Substitutions in a nanobody against an archaeal kinase

The starting design is a 125-residue nanobody modelled with its CDR2 and CDR3 loops against the GTP-dependent dephospho-CoA kinase of Sulfolobus acidocaldarius. All structures and binding effects here are computed, not measured, and may be mistaken.

Target: MPRSLRAELSKPYGVLFINENKLKQFLINKSNSRLITVGDVVTQTILKFHIKPFLAIVDGKTKRKLVKENFGQFEYIKVKNEPGLIRLSTIREIKDILVHNENDKILMVDGEEDLLVIPVVIYGNFGDIIIYGQPNAGVVVTLNNDFLKRRVLEIFKKFQVTSC

Starting binder: EVQLLESGGGEVQPGGSLRLSCAASGFTFSKNAMSWYRQAPGKQREWVSTIYSGGFAVYAESVKGRFTISRDNAKNTLYLQMSSLRAEDTAVYYCAKLESVRRRGFWLLLEPDYWGQGTLVTVKP

A model of the two together, with the target as the first chain:
Amino acid sequence: MPRSLRAELSKPYGVLFINENKLKQFLINKSNSRLITVGDVVTQTILKFHIKPFLAIVDGKTKRKLVKENFGQFEYIKVKNEPGLIRLSTIREIKDILVHNENDKILMVDGEEDLLVIPVVIYGNFGDIIIYGQPNAGVVVTLNNDFLKRRVLEIFKKFQVTSC
Amino acid sequence: EVQLLESGGGEVQPGGSLRLSCAASGFTFSKNAMSWYRQAPGKQREWVSTIYSGGFAVYAESVKGRFTISRDNAKNTLYLQMSSLRAEDTAVYYCAKLESVRRRGFWLLLEPDYWGQGTLVTVKP
């Protein structure tokens, strides 16, 4: 994750700093909002609360066996996202899920998933709850809004489009 | 009918190990998330660990690295391997079957709907 993106996403525009019981209470009271997790650790945290999010974006770390089985309600979608990049085909997949309100998806990323918080903010709805990991700082909880979208779009413009 | 039968409890010294089992019947075991909970005397029942149908496991912070939850879908059995036991681990341990409670909106909450009778684990001071 670029340093400017880390700094920008840790700013106080809906950031909750870590108390798991308060986080659980907050989430239980927000069941009408879409819940999106980005990262294995934050997804594990949400699963500790016995919550299956609207969308989970995780990397397929090699030691973790991909669970191909539907947990009754989840579909697994495999995508690629090279380190330090935001792959266009992966952006399209995220956009399709968020714009078409496609419940119960797990996006299995071959590569790095942390930069994918960018398209989640950009294409997500106002009021979406976005949970992502911050190295050495814990878990960030953000309510998506127009201010955040504008800030993330400015960061996204700094990415150089590269042909493969 | 759903039945959950725990076994494997007992008395152990600090630093010791125990393996709990929960034999399940009356439902499609392989399709359900399963949990262990525990209740110390005079305290509220607390969550210990959950294993989802695909084998993904999560743990309470107090037991992480010491306890391992597992399942054998062929035998309809849930396990809890407990290691490095401490006095504060003394409790009645309960097996629980989780059921989906769909909330209005876009995500699911799972809650216990059936419990076993419990098995007592005592770790000597």

Numbering runs sequentially along each chain, without an antibody scheme. The binder's Trp47 (framework) and Thr50 (CDR2) hydrogen-bond to target His50, while its Tyr52, Phe56 and Val58 gather around target Leu47. In CDR3, Trp107 lies against a patch including target Leu27, Leu35 and Ile51, and binder Leu108 and Leu110 form backbone hydrogen bonds with target Lys52 and His50, respectively. Each variant is compared with the template, the best design so far.

1. What does Leu109Tyr in CDR3 do? Result: It is expected to hurt, and the template stays. The leucine only grazes target Phe49, His50 and Ile51, and the tyrosine variant cannot be placed reliably. A larger ring may fit poorly here, but the contacts do not establish that.

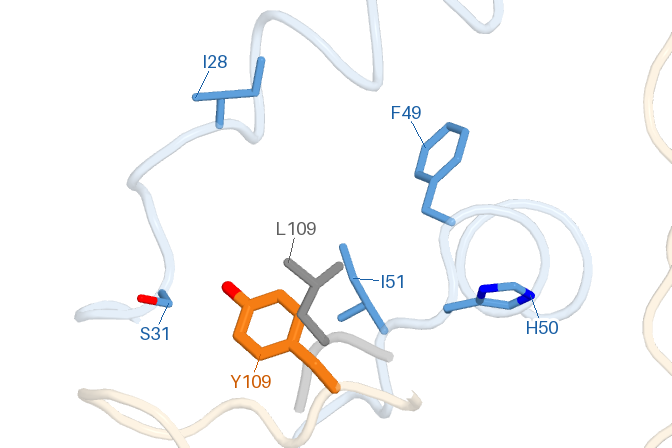
Leu109Tyr, with the old side chain gray, the new one orange, and target residues including Phe49, His50 and Ile51 blue. These views use one predicted model apiece and draw its polar contacts as dashes; the text counts only contacts that most of the models share.

2. How does Phe56Leu in CDR2 fare together with Leu108Tyr in CDR3? Result: This is a better predicted binder and becomes the template. Binder residue 56 moves from target Gln44 and Leu47 to Tyr76. Binder residue 108 keeps its backbone bond to target Lys52, while neighbouring Trp107 loses a bond to target Ser31. These changes do not clearly explain the gain, and neither substitution can be credited alone.

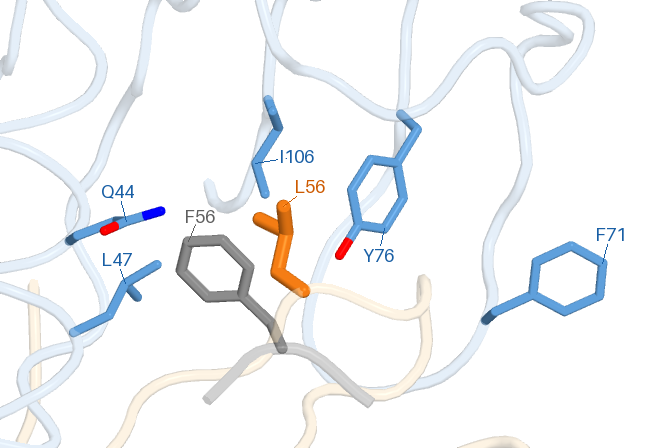
Phe56Leu, with target Gln44, Leu47 and Tyr76.

3. What follows from Ala57Lys in CDR2? Result: The predicted effect is strongly negative, so alanine stays. It has no lasting contact with the target, yet a long, charged replacement leaves the binding mode uncertain. The cause may be indirect, such as a change in loop shape.

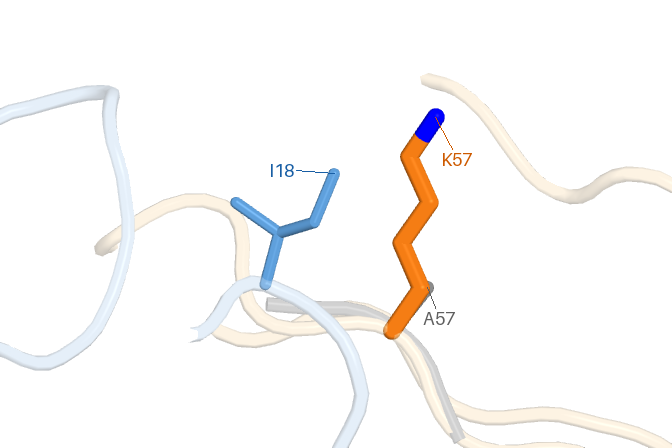
Ala57Lys, with target Ile18 and the old binder overlaid on the new pose.

4. How does Leu110Gln in CDR3 compare? Result: It is expected to be a weaker binder and is set aside. Besides making its backbone bond, the leucine rests against target His50 and Lys52. Glutamine gives no dependable pose, perhaps because a polar amide is a poorer partner for the histidine ring and the lysine's hydrocarbon stem.

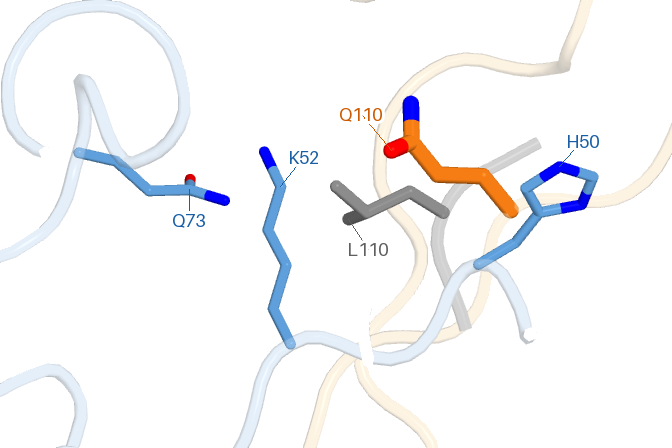
Leu110Gln, with target His50, Lys52 and Gln73.

5. What about Ser100Leu with Leu110Tyr, both in CDR3? Result: The pair is predicted to be harmless, without displacing the template. Binder Tyr110 preserves the leucine's contacts and hydrogen-bonds to target Gln73. Binder Leu100 meets target Lys52 and Gln73, where serine only brushed the lysine. Losses elsewhere, including binder Leu98's contact with target His50, may offset these additions.

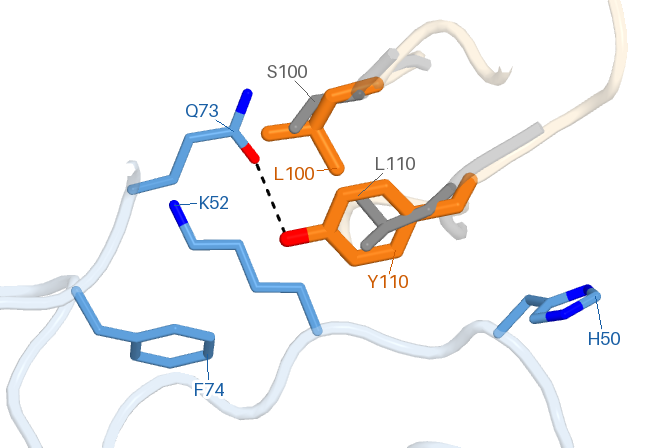
Ser100Leu and Leu110Tyr, with target His50, Lys52, Gln73 and Phe74.

6. What happens when Tyr108Leu accompanies Leu110Thr? Result: This is a much poorer predicted binder, and neither substitution is kept. In the template, these positions tie CDR3 to the backbone of target Lys52 and His50. The variant has no trustworthy pose, and this comparison alone cannot divide the blame.

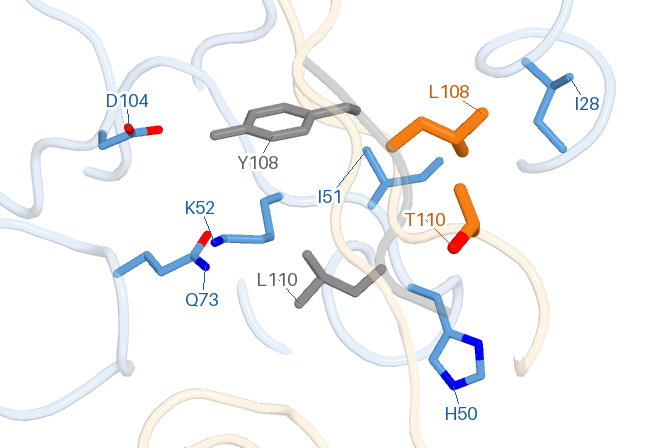
Tyr108Leu and Leu110Thr, with target His50, Ile51 and Lys52.

7. How does Lys31Ile in CDR1 combine with Tyr108Asp in CDR3? Result: The pair is expected to hurt greatly and is dropped. In the template, binder Lys31 touches target Phe71, and binder Tyr108 bonds to the backbone of target Lys52. The new complex is too uncertain to interpret. Burying an aspartate could be costly, but either substitution could be responsible.

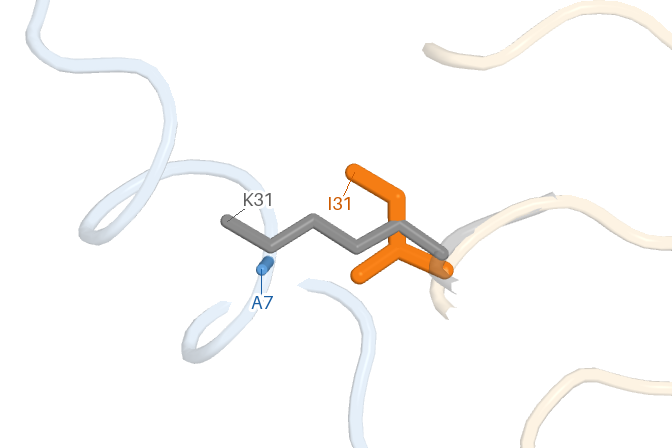
Lys31Ile, with target Ala7 and the old binder overlaid on the new pose.

8. What does Leu110Thr do alone? Result: It is predicted to be very harmful, enough to account for variant 6, and leucine stays. No reliable pose emerges. Threonine is short, polar and branched near the backbone, so it may cover target His50 and Lys52 less well than leucine or tyrosine. A position that bonds through its backbone can still depend on its side chain.

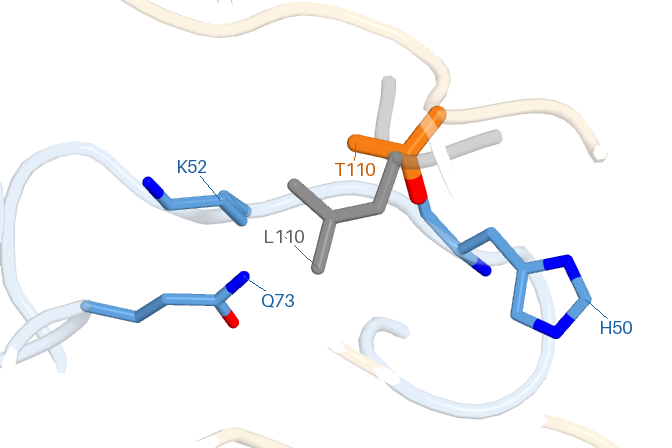
Leu110Thr, with target His50, Lys52 and Gln73.

9. What is the effect of Tyr52Trp in CDR2? Result: The variant is expected to be a much stronger binder and becomes the template. Tryptophan retains the tyrosine's hydrogen bond to the backbone of target Leu47 and its packing against target Leu47 and Phe74. It also reaches target His50, Ile51, Lys52 and Gln73, while binder Ser53 gains hydrogen bonding to that glutamine. The broader ring probably fills this surface more completely.

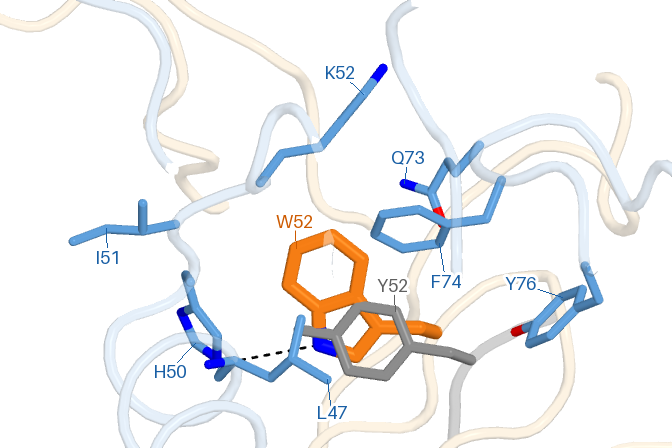
Tyr52Trp, with target Leu47, His50, Ile51, Lys52, Gln73 and Phe74.

10. How does Ala57Lys fare on this template? Result: The predicted effect is negative, and alanine remains. Either side chain only skims target Gln44. Elsewhere, CDR3 gains hydrogen bonds, but binder Ser53 loses one to target Phe71 and binder Tyr108 stops leaning on target Lys52. As in variant 3, the cost seems indirect.

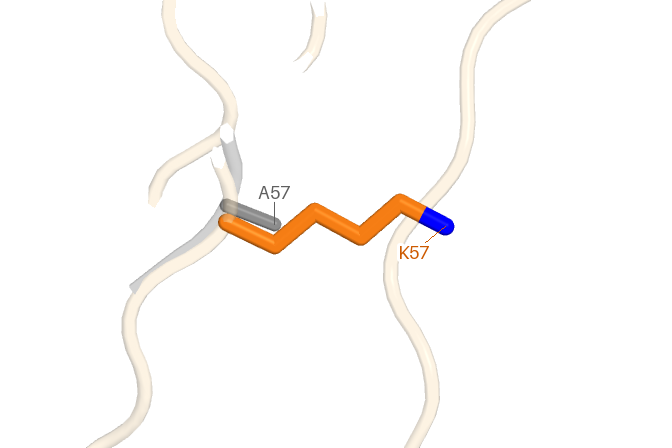
Ala57Lys, with no target residue near enough to draw.

11. What comes of Ser100Glu with Arg104Pro in CDR3? Result: The pair is expected to help, and both enter the template. Neither original residue holds a steady target contact, nor does the glutamate, but the proline meets target Asn32. The pose shifts: binder Arg103 reaches target Ser31, binder Leu56 reaches target Lys52 and Asn70, and binder Trp52 leaves target Leu47 and Gln73. Proline may stiffen the loop favorably, though no variant isolates its share of this gain.

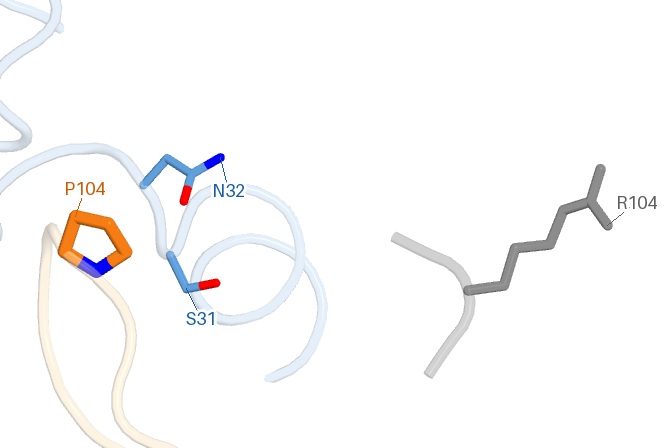
Arg104Pro, with target Ser31 and Asn32 and the old binder overlaid on the new pose.

12. What does Gly54His in CDR2 do? Result: The predicted effect is about neutral, so glycine stays. It only brushes target Gly72 and Gln73, whereas histidine settles against target Lys52 and Gln73. Binder Ala57 and Tyr59 take over from Leu56 in contacting target Asn70. Added contact need not improve predicted binding.

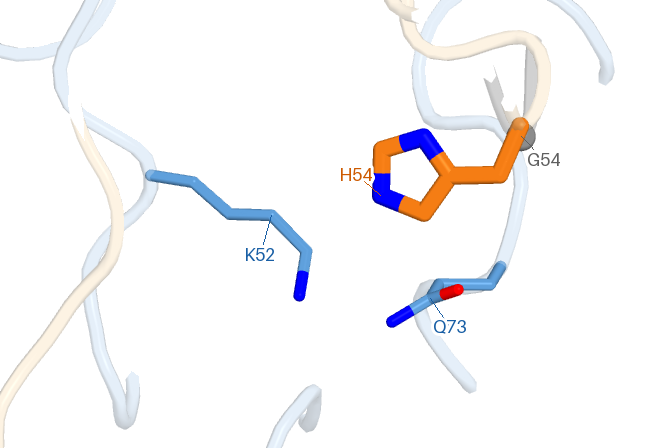
Gly54His, with target Lys52 and Gln73.

13. How does Trp107Arg with Tyr108Ile in CDR3 compare? Result: It is expected to bind about as well, and the template stands. Arginine keeps the tryptophan's contacts with target Lys52 and adds a salt bridge to target Asp104. Isoleucine makes only glancing contact where tyrosine lay against target Ile28, Ser31 and Ile51, and binder Trp47 loses target His50. Gains and losses may cancel.

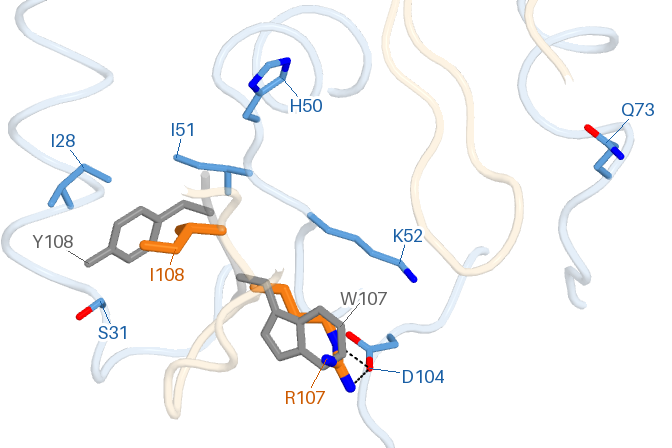
Trp107Arg and Tyr108Ile, with target Ile28, Ile51, Lys52 and Asp104.

14. What follows from Pro104Ser in CDR3? Result: It is predicted to be harmless but is not adopted. Serine replaces packing against target Asn32 with hydrogen bonds to its backbone and side chain, while binder Arg103 loses its own bond there. Proline's rigidity therefore seems unnecessary.

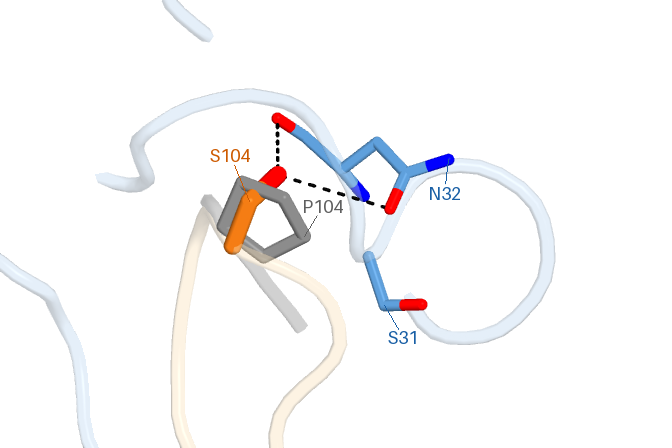
Pro104Ser, with target Ser31 and Asn32.

15. What is the effect of Leu56Tyr in CDR2? Result: Predicted binding is about unchanged, and leucine stays. Tyrosine keeps contact with target Lys52, trades target Asn70 and Phe74 for Leu47 and Phe71, and hydrogen-bonds to target Glu69. CDR3 meanwhile loses some packing at target Lys30 and Ser31, which may balance any benefit.

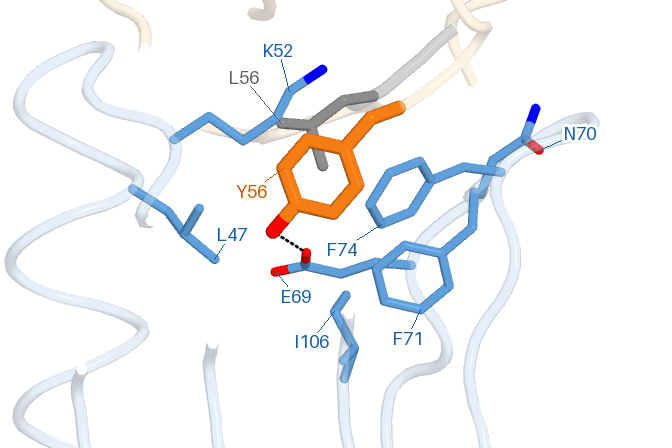
Leu56Tyr, with target Leu47, Lys52, Glu69, Asn70, Phe71 and Phe74.

The best design overall is variant 11, a far better predicted binder than the start. It carries Tyr52Trp, Phe56Leu, Ser100Glu, Arg104Pro and Leu108Tyr.

Final binder: EVQLLESGGGEVQPGGSLRLSCAASGFTFSKNAMSWYRQAPGKQREWVSTIWSGGLAVYAESVKGRFTISRDNAKNTLYLQMSSLRAEDTAVYYCAKLEEVRRPGFWYLLEPDYWGQGTLVTVKP

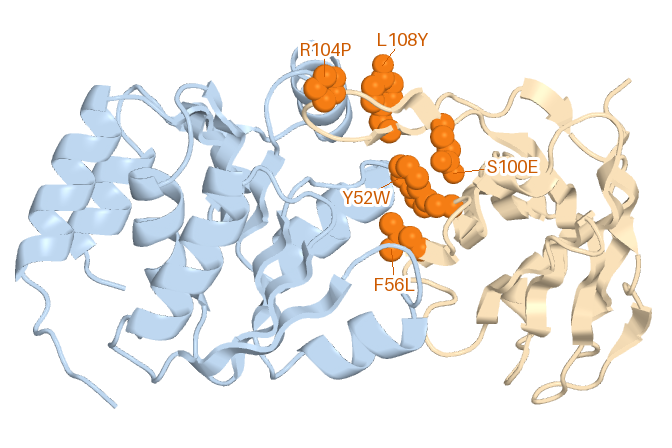
The final complex, with the target pale blue, the binder pale orange and side chains that differ from the start as orange spheres.

The predictions favor a binder that surrounds target His50, Ile51 and Lys52. Tryptophan at binder position 52 is the clearest single gain, covering that stretch while binder Trp47 and Thr50 hydrogen-bond to the histidine. Binder position 56 accepts leucine or tyrosine.

In CDR3, the models favor bulky, mostly hydrophobic side chains along a backbone that pairs with the target's. The final contacts sit one residue earlier than at the start: binder Phe106 covers target Leu27, Leu35 and Ile51, while binder Trp107 and Leu109 bond to the backbone of target Lys52 and His50. Binder Tyr108 lies against target Ile28 and Ile51, and either proline or serine at binder position 104 suits target Asn32.

The predictions disfavor lysine at binder position 57 on both templates tested. They also disfavor Leu109Tyr, Leu110Gln and especially Leu110Thr and the Lys31Ile and Tyr108Asp pair, although all these substitutions are tested only before the pose shift of variant 11.